# Side-chain requirements of a minibinder for salmonid apolipoprotein M

This site on apolipoprotein M from Salmoninae poses a mixed chemical problem. An exposed strand edge offers backbone hydrogen bonds, methionines and an isoleucine form a nonpolar patch, and charges of both signs lie around them. The starting binder has 66 residues and meets this surface mainly through its first strand, its helix and adjoining loops. All structures and binding outcomes here are predicted, not measured.

Target sequence: MYLGKWYFIAAAGVKESDVQMFRQMDSTVFHLNETSKKTLLLTGAMRMGVHCIMKNWTYTIQSGKDDLTSEGRPELQTLVWSGEWLNCTQCILLQEIERHLDPLETHDTLNRFMLYARDSALLDNKVVKAFQTQTACKNMDRFVHLPQEKELCKLENKV

Starting binder: MIKKQSFPFKIVSDDGKKPLDDEEEREEIAEFLAMFMAFEFPKVVDVKESQEGNFITVTVTYKASN

In silico complex, binder last:
Amino acid sequence: MYLGKWYFIAAAGVKESDVQMFRQMDSTVFHLNETSKKTLLLTGAMRMGVHCIMKNWTYTIQSGKDDLTSEGRPELQTLVWSGEWLNCTQCILLQEIERHLDPLETHDTLNRFMLYARDSALLDNKVVKAFQTQTACKNMDRFVHLPQEKELCKLENKV
Amino acid sequence: MIKKQSFPFKIVSDDGKKPLDDEEEREEIAEFLAMFMAFEFPKVVDVKESQEGNFITVTVTYKASN
Repeated sequence: MYLGKWYFIAAAGVKESDVQMFRQMDSTVFHLNETSKKTLLLTGAMRMGVHCIMKNWTYTIQSGKDDLTSEGRPELQTLVWSGEWLNCTQCILLQEIERHLDPLETHDTLNRFMLYARDSALLDNKVVKAFQTQTACKNMDRFVHLPQEKELCKLENKV
Repeated sequence: MIKKQSFPFKIVSDDGKKPLDDEEEREEIAEFLAMFMAFEFPKVVDVKESQEGNFITVTVTYKASN
């Protein structure tokens, strides 16, 4: 199971708006915990300048354990991928896909990958390069690598 | 169909200042969070932000389904 602490490393998306918000974030950490059977709580602490932005997400595990539905965003599918296709056993990826609400509007849907690692400091840059290259092959050429230069926010702040 | 959702964000500062005391900083954070949430929806009709204590809540009104 993909529970526990994860550091947010990089993101890639089809259009700039899929990743633009991540460009202002620095050291960012998440904790994924099972709060009840098939319910996950993702607690995030995102560094932005001298501020920490805290937010919680709640997911329901669907069939297959790697298919999540986000509370409050029923059109959003979140898929969990292992890091094996990047040769990174300490990595996972989340893919967020939004289904088109209007079949005539084919150009404006969320589709992005987000790369996470267990180790904040020692991730091989080759893994990040592979992520960028392979997501670009999926038409996801809008890429963000978070700098990770500023002090981490504390995850255990009450929200 | 028109739907409305609210997303709370807790803001904490490391420098010992209360994170939302500086009006300029508060507005910059609120505008960023509003943009952040607006880009997550395909047909945004309206985006509003409000503040209570250490929280900025972004409320998105959007067209969904059909």

Every substitution is in the binder. Each variant is compared with the parent sequence, the best design up to that point.

## 1. Positions 32, 40 and 55

Against the parent sequence, the p.Phe32Gly, p.Glu40Asp, p.Phe55Trp variant loses heavily on predicted affinity. No reliable complex emerges. Glycine removes a ring that rests on target Met21, Gln24 and Met48, and the shorter aspartate may not reach target Arg73 and Arg112. Tryptophan adds bulk beside target Val159.

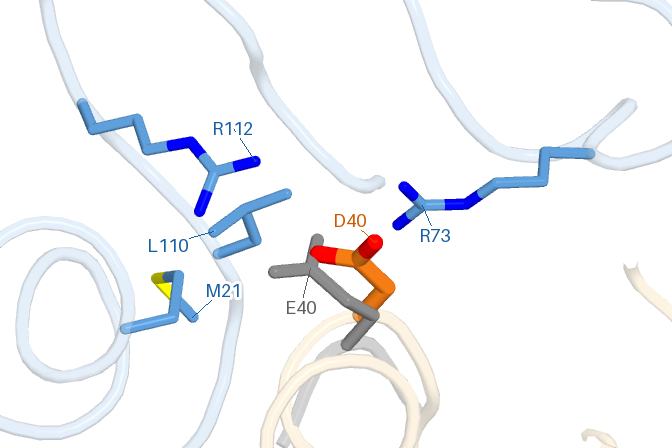
p.Glu40Asp, laid onto the parent's pose, near target Arg73 and Arg112, with old side chains gray, new ones orange and target residues blue. The close-ups each come from a single predicted structure, whose polar contacts are dashed; the text counts only contacts that most of the models share.

## 2. Positions 10, 12 and 25

Together, p.Lys10Glu, p.Val12Met and p.Glu25Gln are expected to lower affinity. The pose becomes uncertain. In the parent, binder residues 10 and 12 pair through their backbones with target Met54 and Cys52, while Glu25 hydrogen-bonds to target His51. The new side chains could in principle keep these bonds, so the cause is unclear.

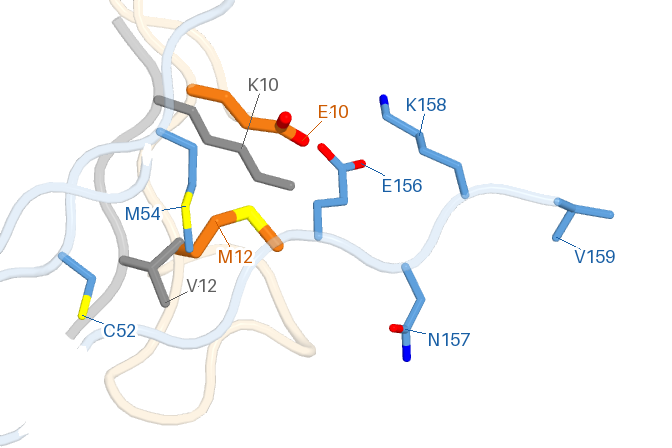
p.Lys10Glu and p.Val12Met with target Cys52 and Met54.

## 3. Positions 9, 10 and 14

For p.Phe9Asp, p.Lys10Met and p.Asp14Phe, the prediction is much poorer binding. The binder has no dependable placement. Aspartate puts a charge where Phe9 covers target Ile53 and Lys55, methionine removes one beside target Met54, and phenylalanine cannot replace the salt bridge from Asp14 to target Arg47.

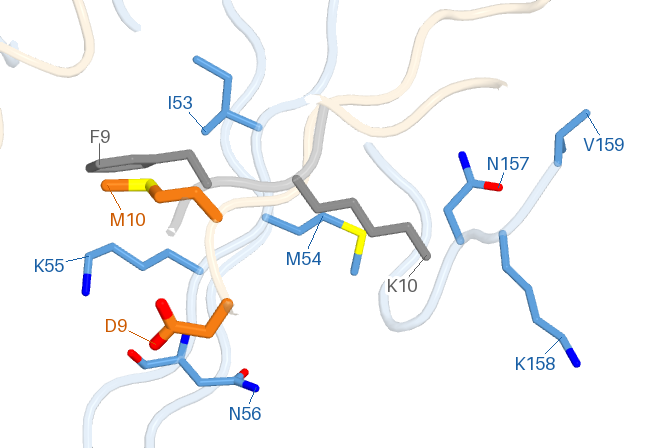
p.Lys10Met and p.Phe9Asp with target Ile53, Met54 and Lys55.

## 4. Positions 32, 33 and 40

Placed in the parent sequence, p.Phe32Tyr, p.Leu33Gly and p.Glu40His shift predicted binding very unfavorably. Docking is unresolved. Tyrosine brings a hydroxyl toward the target's methionines, glycine gives up contact with target Ile53 and may weaken the helix, and histidine removes the acid facing the target's arginines.

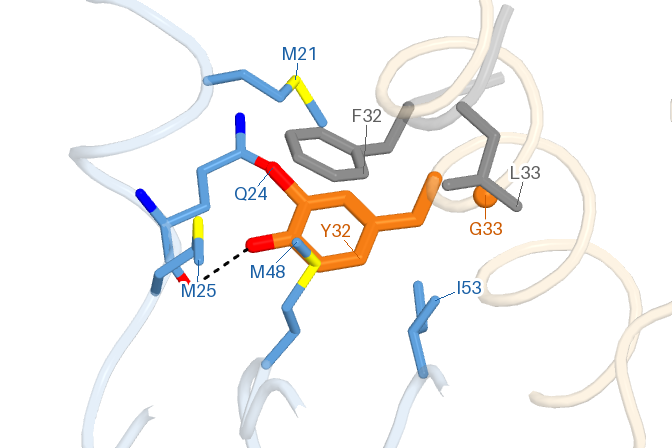
p.Phe32Tyr and p.Leu33Gly with target Met21, Met48 and Ile53.

## 5. Positions 10, 15 and 34

The set p.Lys10Tyr, p.Asp15Ala and p.Ala34Lys amounts to a predicted upgrade in binding. Tyr10 keeps the backbone bond and packing with target Met54, and its ring may suit both the strand and that methionine. Neither Ala15 nor Lys34 makes a lasting contact. Elsewhere, binder Met35 gains target Gln20 and Met21, and binder Phe36 gains target Met46. No single substitution can be credited, and all three enter the parent sequence.

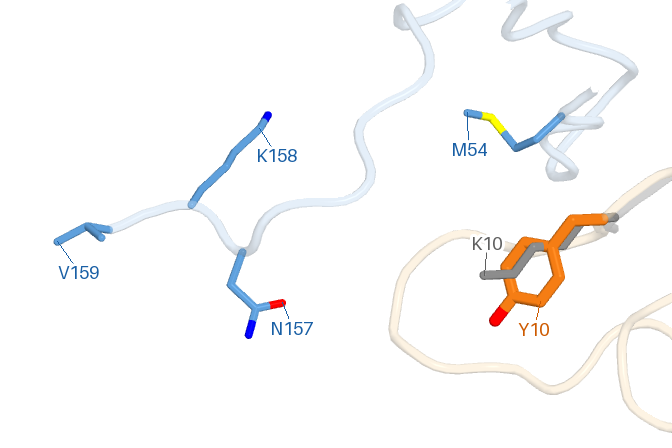
p.Lys10Tyr with target Met54 and Lys158.

## 6. Positions 14, 25 and 39

The p.Asp14Gln, p.Glu25Arg, p.Phe39Met variant falls far behind its parent on predicted affinity. The complex is poorly defined. The acids that engage target Arg47 and His51 both disappear, as does the ring lying against target Ser17, Gln20 and Met21.

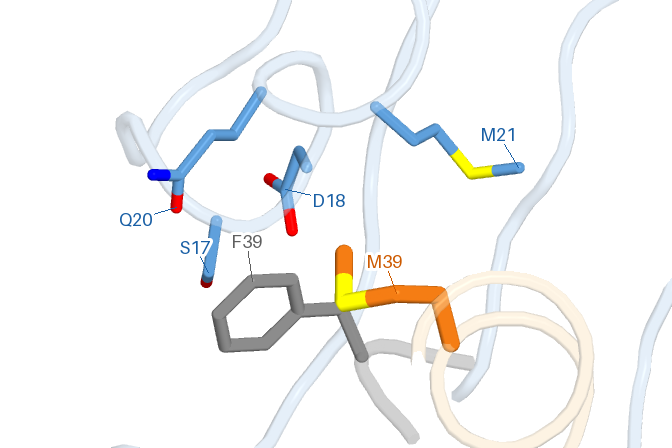
p.Phe39Met with target Ser17, Gln20 and Met21.

## 7. Positions 14, 28 and 65

The substitutions p.Asp14Glu, p.Glu28Arg and p.Ser65Glu are expected to leave affinity about intact. Glu14 touches target Val50 but loses the backbone bond to it and the salt bridge to target Arg47, suggesting that these are dispensable here. Arg28 drops a marginal contact with target Met48, and Glu65 settles against target Leu101. The parent is retained.

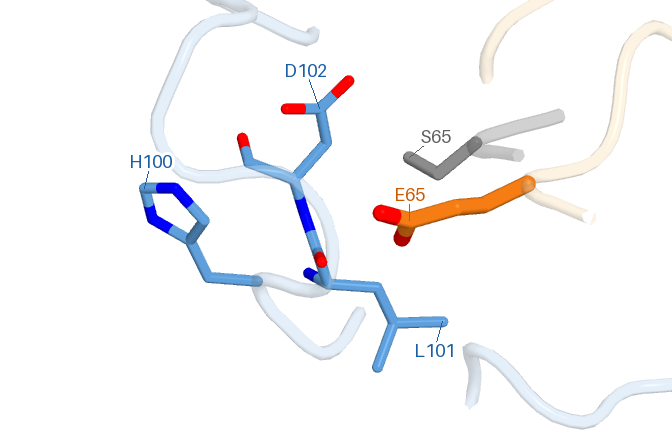
p.Ser65Glu with target His100 and Leu101.

## 8. Positions 8, 10 and 14

With p.Pro8Ser, p.Tyr10His and p.Asp14Trp, modelled binding is much poorer. No convincing pose remains. Pro8 only grazes the target, histidine offers target Met54 a smaller, more polar ring, and tryptophan may crowd the loop near target Val50.

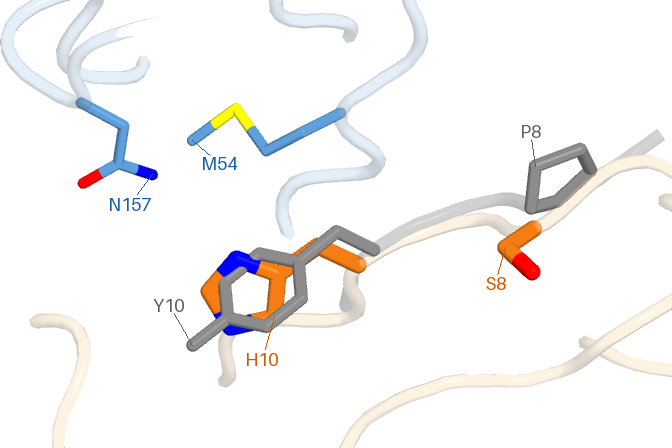
p.Tyr10His and p.Pro8Ser with target Met54 and Asn157.

## 9. Positions 11, 39 and 43

Introducing p.Ile11Leu, p.Phe39Leu and p.Lys43Glu moves predicted binding sharply downward. The binder's position is uncertain. The leucines reshape the surfaces that meet target Ile53 and Met21. The charge reversal at binder position 43 could turn a salt bridge with target Glu105 into repulsion.

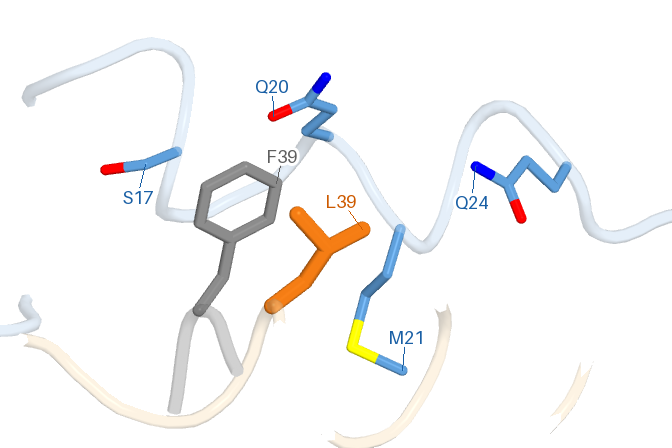
p.Phe39Leu with target Ser17, Gln20 and Met21.

## 10. Positions 25, 40 and 43

Combining p.Glu25Tyr, p.Glu40Trp and p.Lys43Tyr gives a large predicted downgrade in binding. No trustworthy complex forms. Aromatic rings replace the charged partners of target His51, Arg112 and Glu105, and probably cannot reproduce their polar interactions.

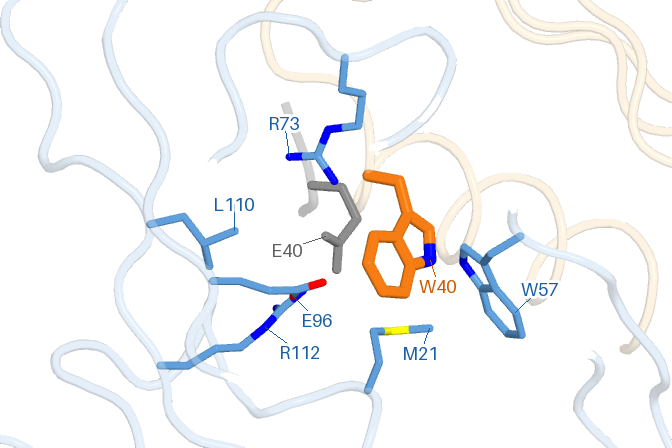
p.Glu40Trp with target Arg73, Glu96 and Arg112.

## 11. Positions 12, 32 and 39

The p.Val12Thr, p.Phe32Leu, p.Phe39Met variant roughly ties with its parent on predicted affinity. Thr12 preserves the backbone bond to target Cys52. Leu32 only brushes target Met48, and Met39 keeps target Ser17 and Gln20 but loses Met21. Binder Gln5 and Phe36 gain target Arg73 and Gln24, respectively, which may compensate. Neither ring appears indispensable, so p.Phe39Met alone is unlikely to explain variant 6. The parent stays.

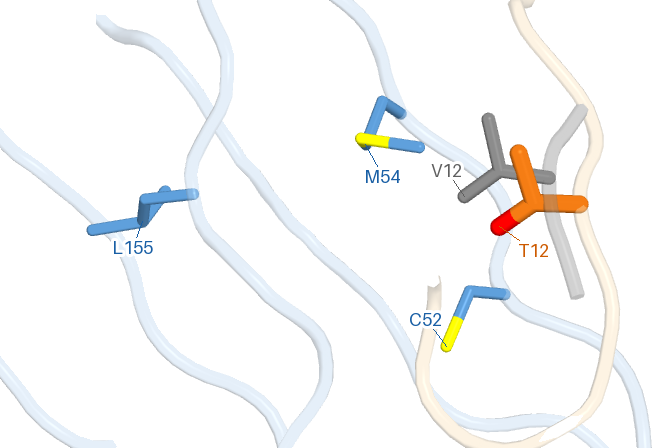
p.Val12Thr with target Cys52 and Met54.

## 12. Positions 25, 39 and 42

Jointly, p.Glu25Lys, p.Phe39Ile and p.Pro42Glu are expected to reduce affinity greatly. The binding mode is undetermined. Lysine cannot accept a hydrogen bond from target His51, β-branched isoleucine is less suited to a helix, and the new glutamate may be repelled by target Glu98, against which Pro42 rests.

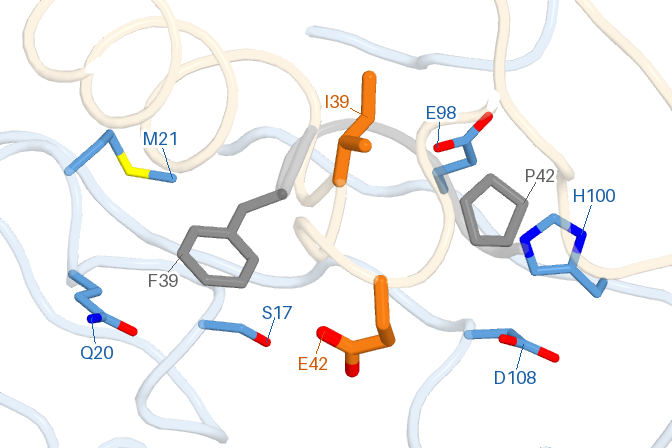
p.Phe39Ile and p.Pro42Glu, laid onto the parent's pose, with target Gln20, Met21 and Glu98.

## 13. Positions 28, 32 and 40

The computed result for p.Glu28Trp, p.Phe32Arg and p.Glu40Met is far poorer binding. The structure is again inconclusive. Tryptophan enlarges a peripheral residue near target Met48, arginine brings charge into the nonpolar patch, and methionine forfeits the salt bridge to target Arg112.

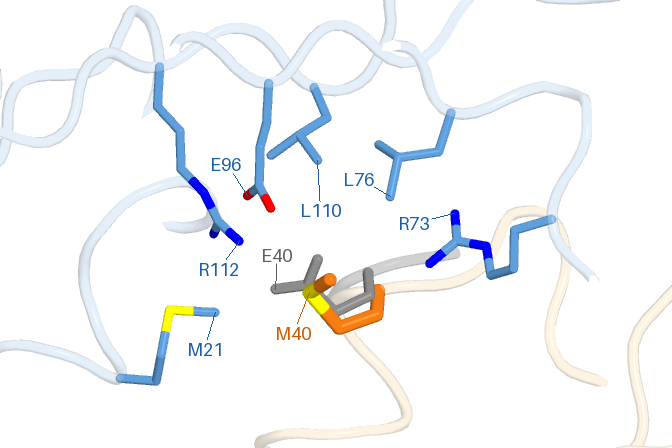
p.Glu40Met with target Arg73, Glu96 and Arg112.

## 14. Positions 10, 32 and 43

In the parent sequence, p.Tyr10Trp, p.Phe32Leu and p.Lys43Trp shift predicted binding unfavorably. Trp10 keeps the interactions with target Met54. Leu32 retains target Gln24 and Met48 but loses Met21, Met25 and Ile53. Trp43 trades the salt bridge to target Glu105 for packing against His100, Leu101 and Thr109. Because variant 11 tolerates Leu32, the tryptophans are the likelier liabilities.

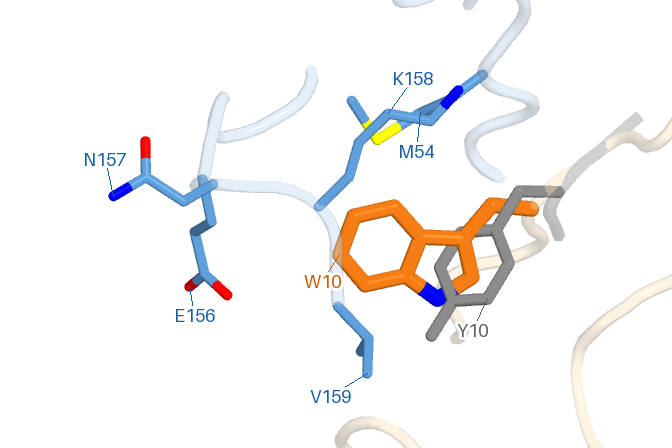
p.Tyr10Trp with target Met54 and Lys158.

## 15. Positions 5, 12 and 29

The set p.Gln5Asp, p.Val12Thr and p.Ile29Val is a predicted upgrade in binding. Asp5 stays at the margin near target Gly72, Thr12 keeps the backbone bond to target Cys52, and Val29 still meets target His51. Binder Ala15 gains a backbone bond to target Val50, and binder Phe55 reaches target Lys158, while some packing elsewhere is lost. These contacts do not clearly explain the gain. All three substitutions are carried forward.

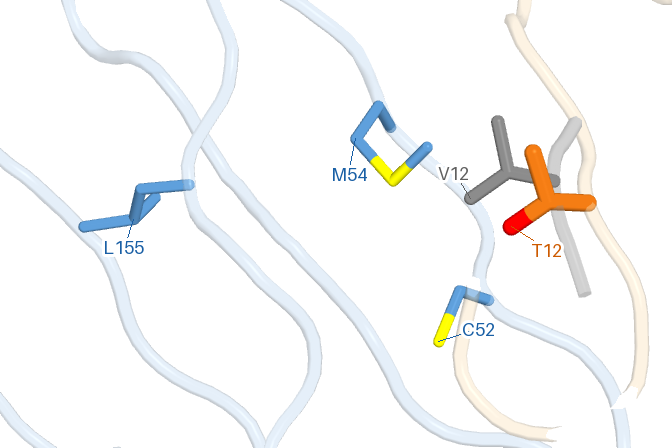
p.Val12Thr with target Cys52, Met54 and Leu155.

## 16. Positions 7, 13 and 41

Against the parent sequence, the p.Phe7Asn, p.Ser13Lys, p.Phe41Tyr variant wins on predicted affinity. Asn7 hydrogen-bonds to target Lys55, which the phenylalanine only skims. The longer Lys13 lies against target His51, and Tyr41 keeps the contact with target Arg73. Binder Leu20 also reaches target His51, and binder Tyr62 bonds to target Glu75. Together these gains may outweigh the loss of backbone bonds to target Val50. This variant becomes the parent.

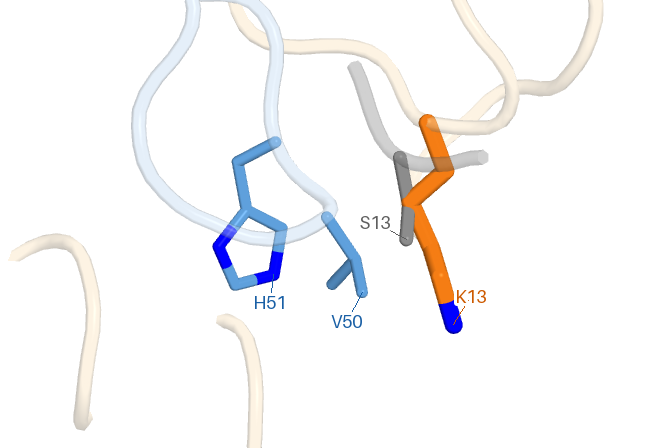
p.Ser13Lys with target Val50 and His51.

## 17. Positions 8, 33 and 64

The substitutions p.Pro8Lys, p.Leu33Val and p.Ala64Gly are expected to leave affinity essentially unchanged. Lys8 and Val33 maintain contact with target Val159 and Ile53, respectively, and Gly64 remains peripheral. Binder Val29 replaces Ile11 against target Ile53, suggesting that neighboring aliphatic residues can share this surface. The parent is kept.

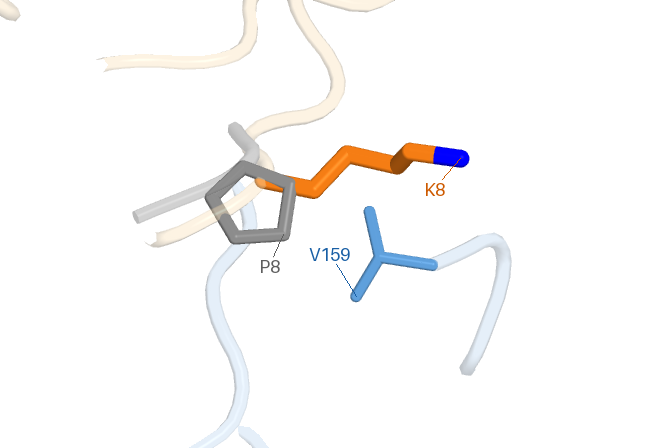
p.Pro8Lys with target Val159.

## 18. Positions 5, 36 and 42

For p.Asp5Tyr, p.Phe36Trp and p.Pro42Asn, predicted binding is about the same. Tyr5 hydrogen-bonds to target Glu71, and Trp36 extends beyond target Met21 and Met48 to Met25 and Met46. Asn42 leaves target Glu98 and His100 for Thr109. The added contacts bring no evident net benefit, and the substitutions are not adopted.

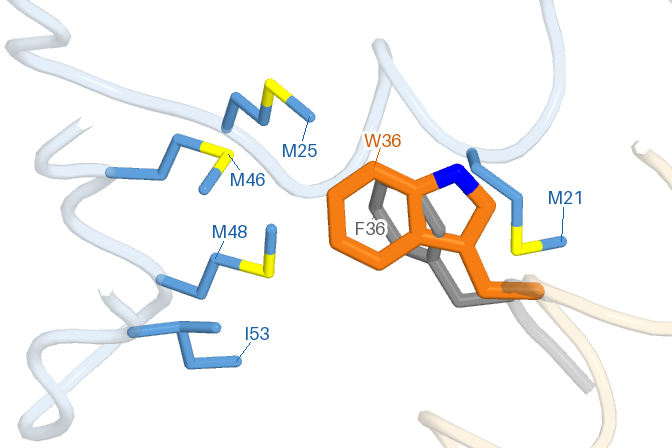
p.Phe36Trp with target Met21, Met25, Met46 and Met48.

## The resulting design

The best design is variant 16, which also carries the substitutions of variants 5 and 15. Its predicted binding is far better than that of the starting binder, and its interface is modelled with confidence.

Final binder: MIKKDSNPFYITKDAGKKPLDDEEEREEVAEFLKMFMAFEYPKVVDVKESQEGNFITVTVTYKASN

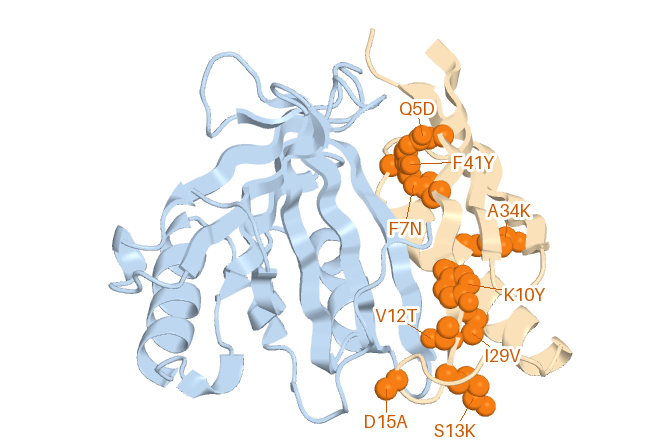
The final complex, with the target pale blue, the binder pale orange and side chains that differ from the start as orange spheres.

## What the target asks of a binder

Because substitutions come in groups, preferences at single positions are inferences. The predictions favor a binder strand that pairs with target Cys52 and Met54, with tyrosine at position 10 and a small β-branched residue at 12. Binder Asn7 supplies a hydrogen bond to target Lys55, while Lys13, Leu20 and Val29 gather around target His51.

They also favor nonpolar cover for target Met21, Met48 and Ile53, provided by binder Phe9, Ile11, Phe32, Leu33, Phe36 and Phe39. Size has some latitude, since Leu32, Val33, Trp36 and Met39 each occur in a variant that matches its parent.

Binder Glu25, Glu40 and Lys43 complement target His51, Arg112 and Glu105, respectively, and every variant that replaces one is predicted to bind worse. The predictions argue for keeping these residues, and against charge at positions 9 and 32, glycine at 32 and 33, and aromatic bulk at 14.